# Binder variants against an Acidobacteriota transcriptional repressor

The target is a transcriptional repressor from Acidobacteriota.

Target sequence: MPIESGAFRRPLAQELISRGVRMTRRRRLLVEIIQGAERHPDAVSLWQRARAQDATLNKVTVYRTLGMLKRQGLVDELDLMHLEGEKHFYEARPTRDHIHLACIKCGRIQEFESSLFEKLKGQIERERRFRIEVVRVEAGGYCDRCQE

Starting minibinder: GVYVTVTDEDDARIYQLRSEDGSREVNALAAQMENGRSEIPMMAGDDLFKAESDDEEELARLAREYLRAHGLDADDVEFVFVPPRQ

All structures and binding effects described here are computed predictions, not measurements.

## The binder's sheet and flanking loops

The first mutant changes binder Ala31 to Thr and Gly45 to Pro, and is predicted to weaken binding greatly. Originally, Ala31 on strand 3 grazes target Arg64, and loop residue Gly45 grazes target Lys59. The mutant cannot be placed reliably on the target. Proline may distort the loop, but its effect is not isolated.

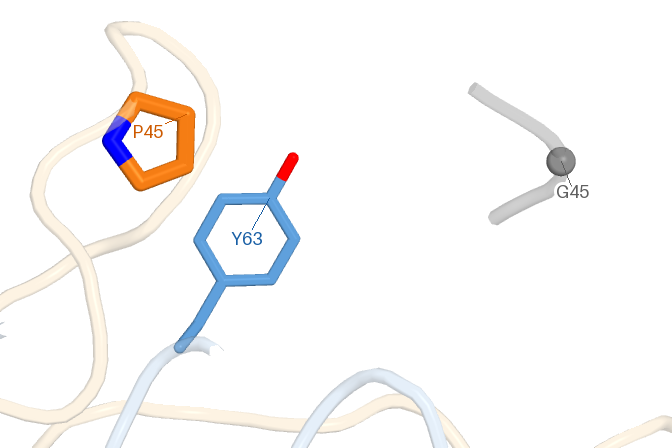
Gly45 to Pro near target Tyr63, overlaid on the earlier pose, with the old residue gray, the new orange and the target blue. Each close-up shows one of several predicted models, with close polar atoms joined by dashes; the description keeps to bonds found in a majority of the models.

Changing binder Glu39 to Gln and Leu48 to Glu sharply weakens predicted binding. Glu39 on strand 4 forms salt bridges with target Arg64 and Arg71, while Leu48 on strand 5 rests against target Tyr63. The new contacts are uncertain, but glutamine lacks the charge and glutamate probably suits an aromatic neighbor poorly.

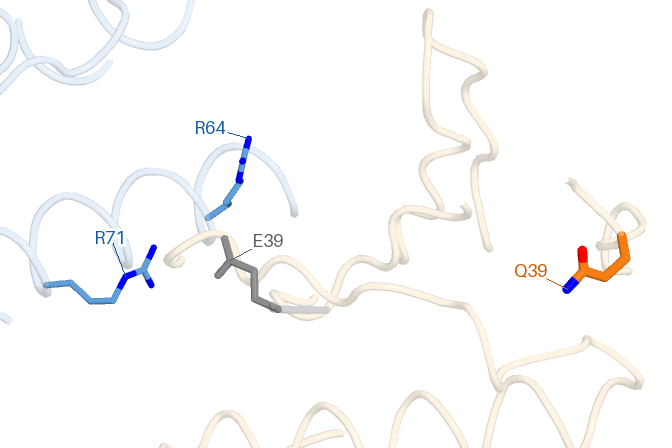
Glu39 to Gln on the earlier pose, with target Arg64 and Arg71.

Binder Asn27 to His with Arg85 to Asp is also expected to weaken binding greatly. Asn27 on strand 3 hydrogen-bonds to target Asn58, and loop residue Arg85 lies against the like-charged target Arg22. Although aspartate could relieve that repulsion, no dependable complex emerges, perhaps because histidine fits poorly.

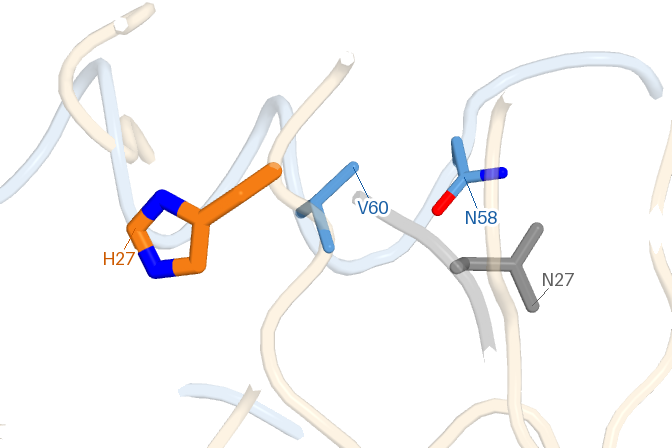
Asn27 to His on the earlier pose, with target Asn58 and Val60.

Predicted binding falls steeply with binder Leu29 to Met and Asp46 to Leu. Leu29 on strand 3 nestles against target Val60, Thr61 and Arg64, and loop residue Asp46 pairs with target Lys59. The mutant's placement is unresolved, but leucine cannot preserve that salt bridge.

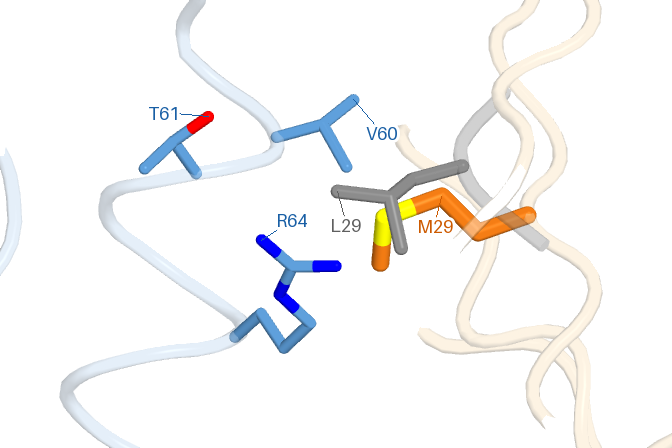
Leu29 to Met, with target Val60, Thr61 and Arg64.

Binder Glu39 to Asn and Met43 to Ile, both on strand 4, are predicted to weaken binding severely. Met43 lies across target Lys59, Val60 and Tyr63. With no reliable model of the new contacts, either isoleucine's branching or the loss of Glu39's salt bridges could be responsible.

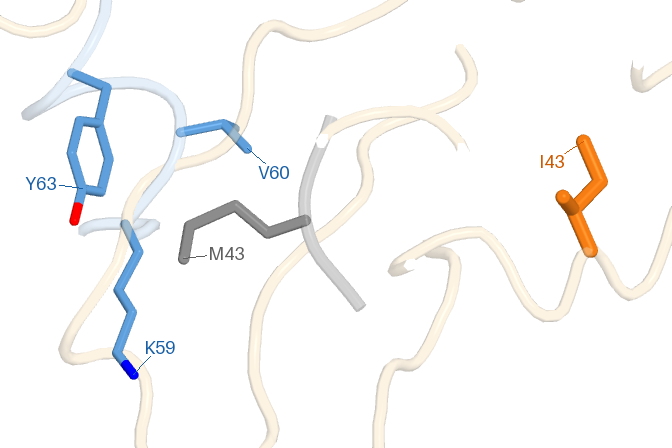
Met43 to Ile on the earlier pose, with target Lys59, Val60 and Tyr63.

Alone, binder Met43 to Leu greatly weakens computed binding. Leucine is similarly hydrophobic, yet the complex is no longer well defined, and the contacts offer no explanation.

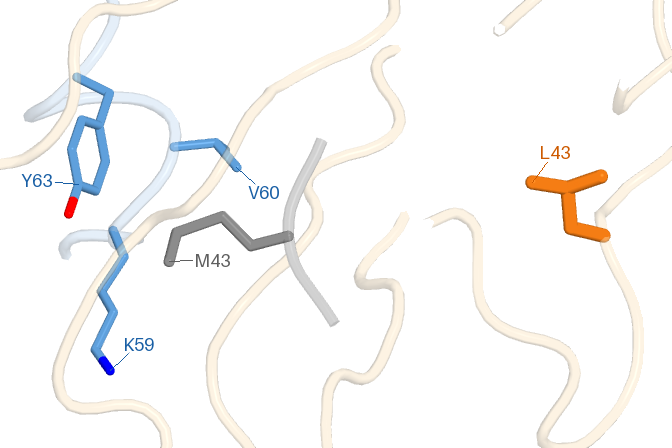
Met43 to Leu on the earlier pose, with target Lys59, Val60 and Tyr63.

Binder Ala28 to Asp with Asp46 to Gln is predicted to make binding much weaker. Ala28 on strand 3 only brushes target Val60. The new arrangement is uncertain, but added charge in the sheet and the lost pairing with target Lys59 are both plausible costs.

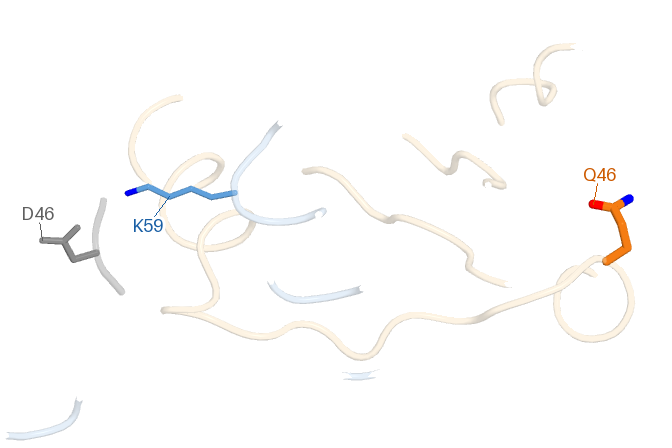
Asp46 to Gln on the earlier pose, with target Lys59.

Combining binder Met43 to Leu with Arg85 to Lys is predicted to strengthen binding. Leu43 covers target Lys59, Val60 and Tyr63 as methionine does, while Lys85 stays near target Arg22 with less direct contact than arginine. Lys85 makes the difference relative to Leu43 alone, though the contacts do not explain so large a reversal. This mutant succeeds the starting design as the current lead.

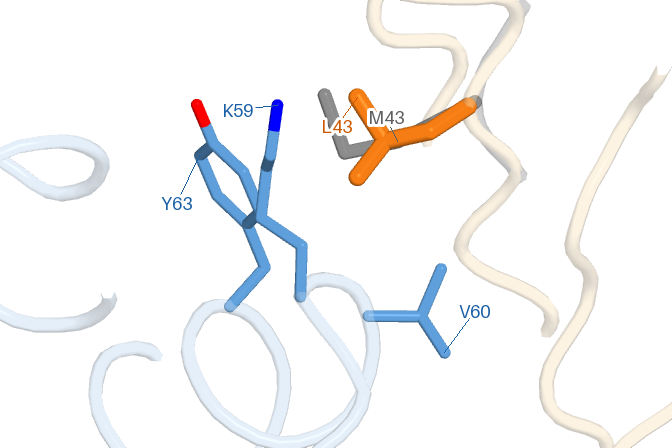
Met43 to Leu, with target Lys59, Val60 and Tyr63.

## The acidic loop and the face opposite target Val60 and Arg64

Binder Asp10 to Glu and Ile14 to Leu greatly weaken predicted binding relative to the current lead. Loop residue Asp10 touches target Thr24, and Ile14 on strand 2 touches target Asn58. Both replacements are conservative, and why the mutant lacks a reliable placement is unclear.

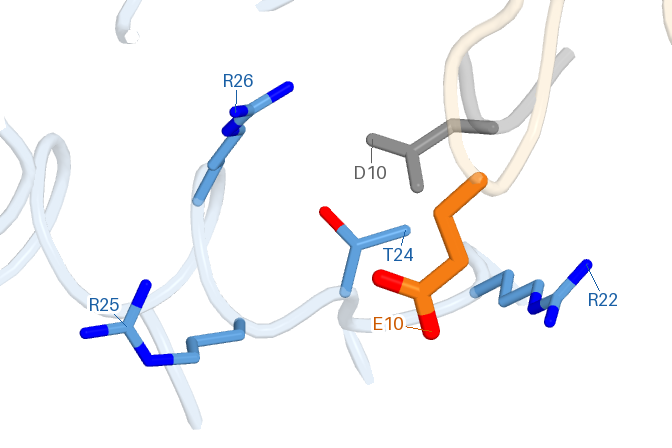
Asp10 to Glu, with target Arg22, Thr24, Arg25 and Arg26.

Binder Leu29 to Glu is predicted to weaken binding greatly. Glutamate still touches target Val60, hydrogen-bonds to target Thr61 and forms a salt bridge with target Arg64. However, binder Glu9 loses its hydrogen bond to Thr61, and binder Asp11 loses its links to target Arg22 and Arg64. These losses, and perhaps the cost of partly burying a charge, appear to outweigh the gains.

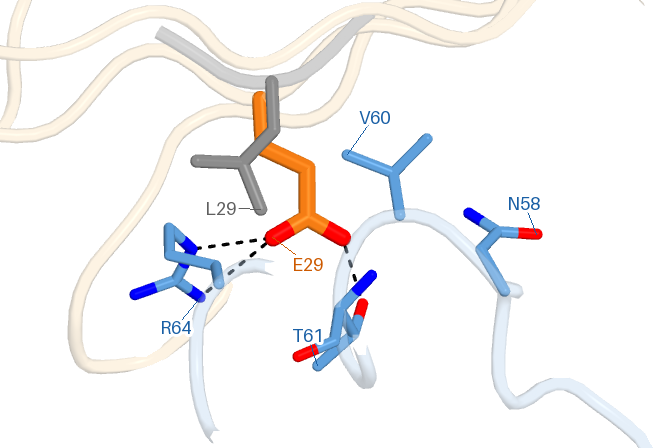
Leu29 to Glu, with target Asn58, Val60, Thr61 and Arg64.

With binder Leu29 to Ser, computed binding weakens. Serine touches target Val60 and hydrogen-bonds to target Arg64, but gives up leucine's broader packing. Binder Asp11 loses the same links, and binder Glu39 loses its salt bridge to Arg64, suggesting that leucine helps position this arginine.

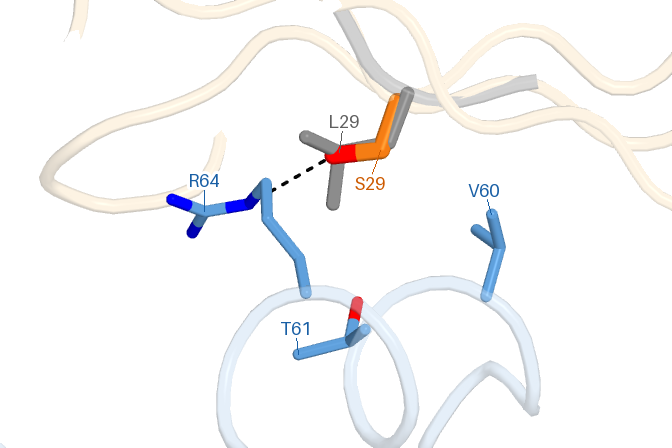
Leu29 to Ser, with target Val60, Thr61 and Arg64.

Binder Pro41 to Tyr, on strand 4, is predicted to strengthen binding. Proline scarcely reaches target Val60, whereas tyrosine lies against target Tyr63 and Arg64. Its ring suits both aromatic and arginine neighbors, which probably outweighs the lost contact between binder Met33 and target Arg71. Tyr41 joins the current lead.

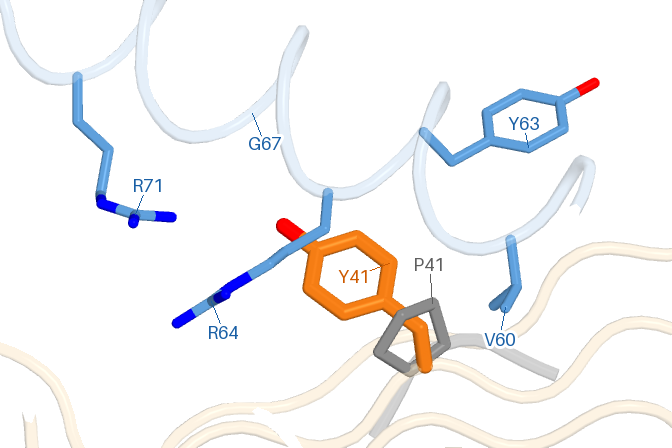
Pro41 to Tyr, with target Val60, Tyr63, Arg64, Gly67 and Arg71.

On strand 3, binder Leu29 to Tyr and Met33 to Trp sharply weaken predicted binding. Tyr29 retains contact with target Val60 and Arg64, and Trp33 meets target Arg71 more fully than methionine does. Binder Tyr41, however, loses contact with Arg64, so the added rings may crowd this region.

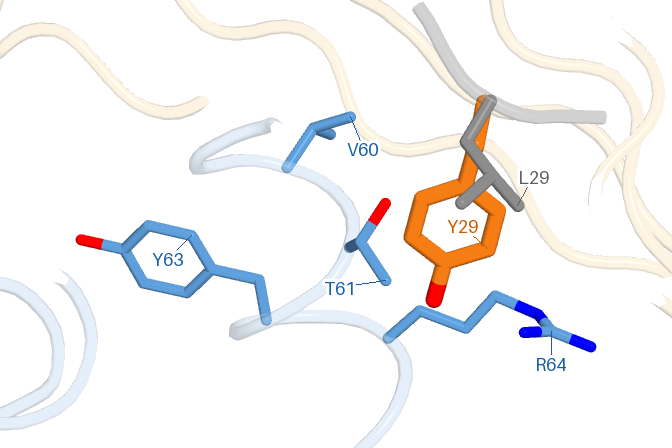
Leu29 to Tyr, with target Val60, Thr61, Tyr63 and Arg64.

Binder Ala31 to Tyr with Leu48 to Val is expected to weaken binding. Tyr31 reaches beyond alanine to lie against target Arg64 and hydrogen-bond to target Arg71, while Val48 still touches target Tyr63. Binder Glu39 loses its salt bridge to Arg64, a possible cost that cannot be assigned to either replacement alone.

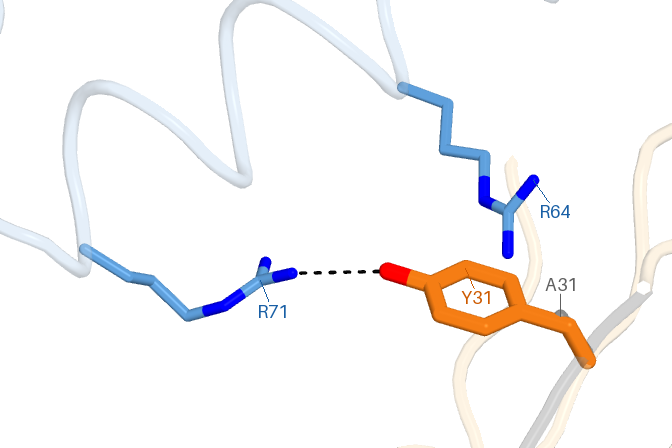
Ala31 to Tyr, with target Arg64 and Arg71.

## The sheet around target Asn58

Changing binder Ile14 to Trp and Tyr41 to Glu is predicted to weaken binding severely. The mutant adds bulk beside target Asn58 and removes the ring facing target Tyr63 and Arg64. Either could matter, and the new contacts cannot be modeled with confidence.

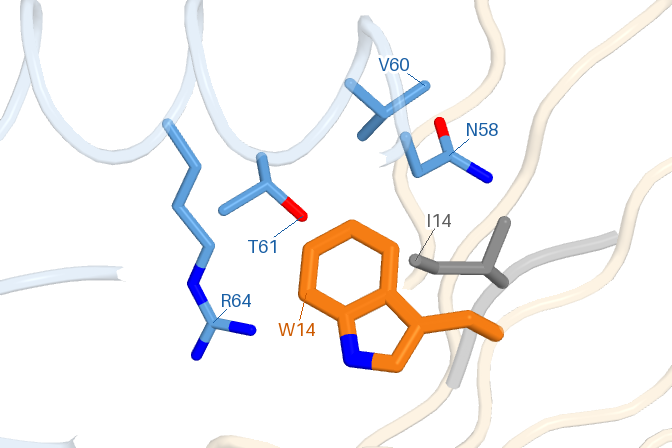
Ile14 to Trp, with target Asn58, Val60, Thr61 and Arg64.

Binder Ile14 to Ser and Asn27 to Thr together weaken computed binding. Ser14 hardly reaches target Asn58, and Thr27 touches target Val60 instead of hydrogen-bonding to Asn58. Reduced coverage of Asn58 is a likely cause.

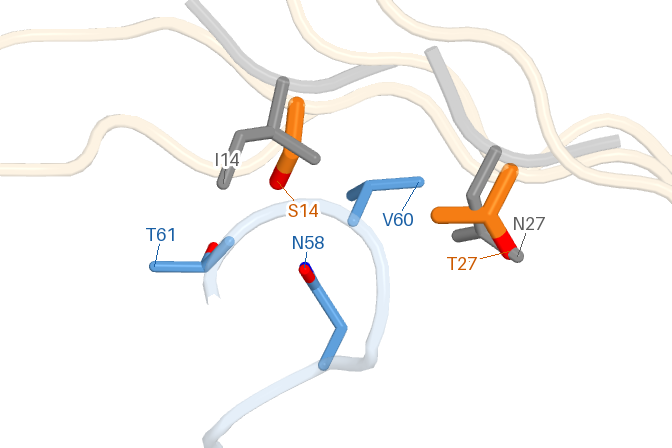
Asn27 to Thr and Ile14 to Ser, with target Asn58, Val60 and Thr61.

Binder Ile14 to Leu and Ala31 to Gly together strengthen predicted binding. Leu14 keeps contact with target Asn58, and Gly31, like alanine, only skims target Arg64. Elsewhere in the binder, Leu29 regains target Thr61, Met33 regains target Arg71, and the Gln32 backbone hydrogen-bonds to Arg64, although Asn27 loses its hydrogen bond to Asn58. The sheet may settle differently, but neither replacement is tested alone. Both are carried forward.

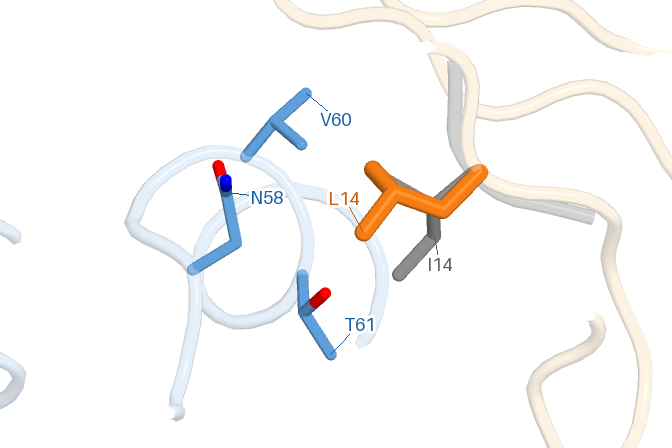
Ile14 to Leu, with target Asn58, Val60 and Thr61.

## The whole interface

The best design carries Ile14 to Leu, Ala31 to Gly, Pro41 to Tyr, Met43 to Leu and Arg85 to Lys. Its interface is modeled confidently, and it is predicted to bind far more strongly than the starting design.

Final sequence: GVYVTVTDEDDARLYQLRSEDGSREVNALAGQMENGRSEIYMLAGDDLFKAESDDEEELARLAREYLRAHGLDADDVEFVFVPPKQ

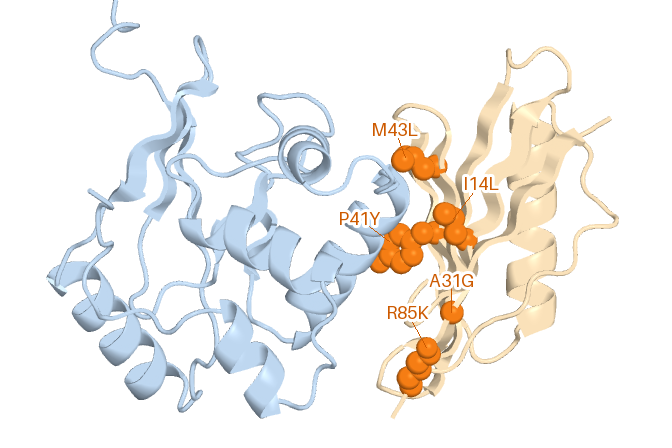
The final complex, with the target pale blue, the binder pale orange and the changed side chains as orange spheres.

The predictions favor a hydrophobic center spanning target Asn58 to Arg64. On the binder, this means leucine at 29, tyrosine at 41, and medium-sized nonpolar side chains at 14, 43 and 48, with Asn27 beside target Asn58. Context matters: Leu43 is favored only alongside Lys85, and Leu14 only alongside Gly31.

Around that center, the models favor acidic binder residues facing the target's basic ones: Glu9 with Arg26, Asp10 with Arg22, Asp11 with Arg22 and Arg27, Glu34 with Arg71, Glu39 with Arg64 and Arg71, and Asp46 with Lys59.

They disfavor an acidic or small polar residue at binder position 29, even when it makes new hydrogen bonds. On the less direct evidence of paired replacements, they also disfavor neutralizing binder Glu39 or Asp46, placing proline at 45, and adding large rings at 14, 29, 31 or 33.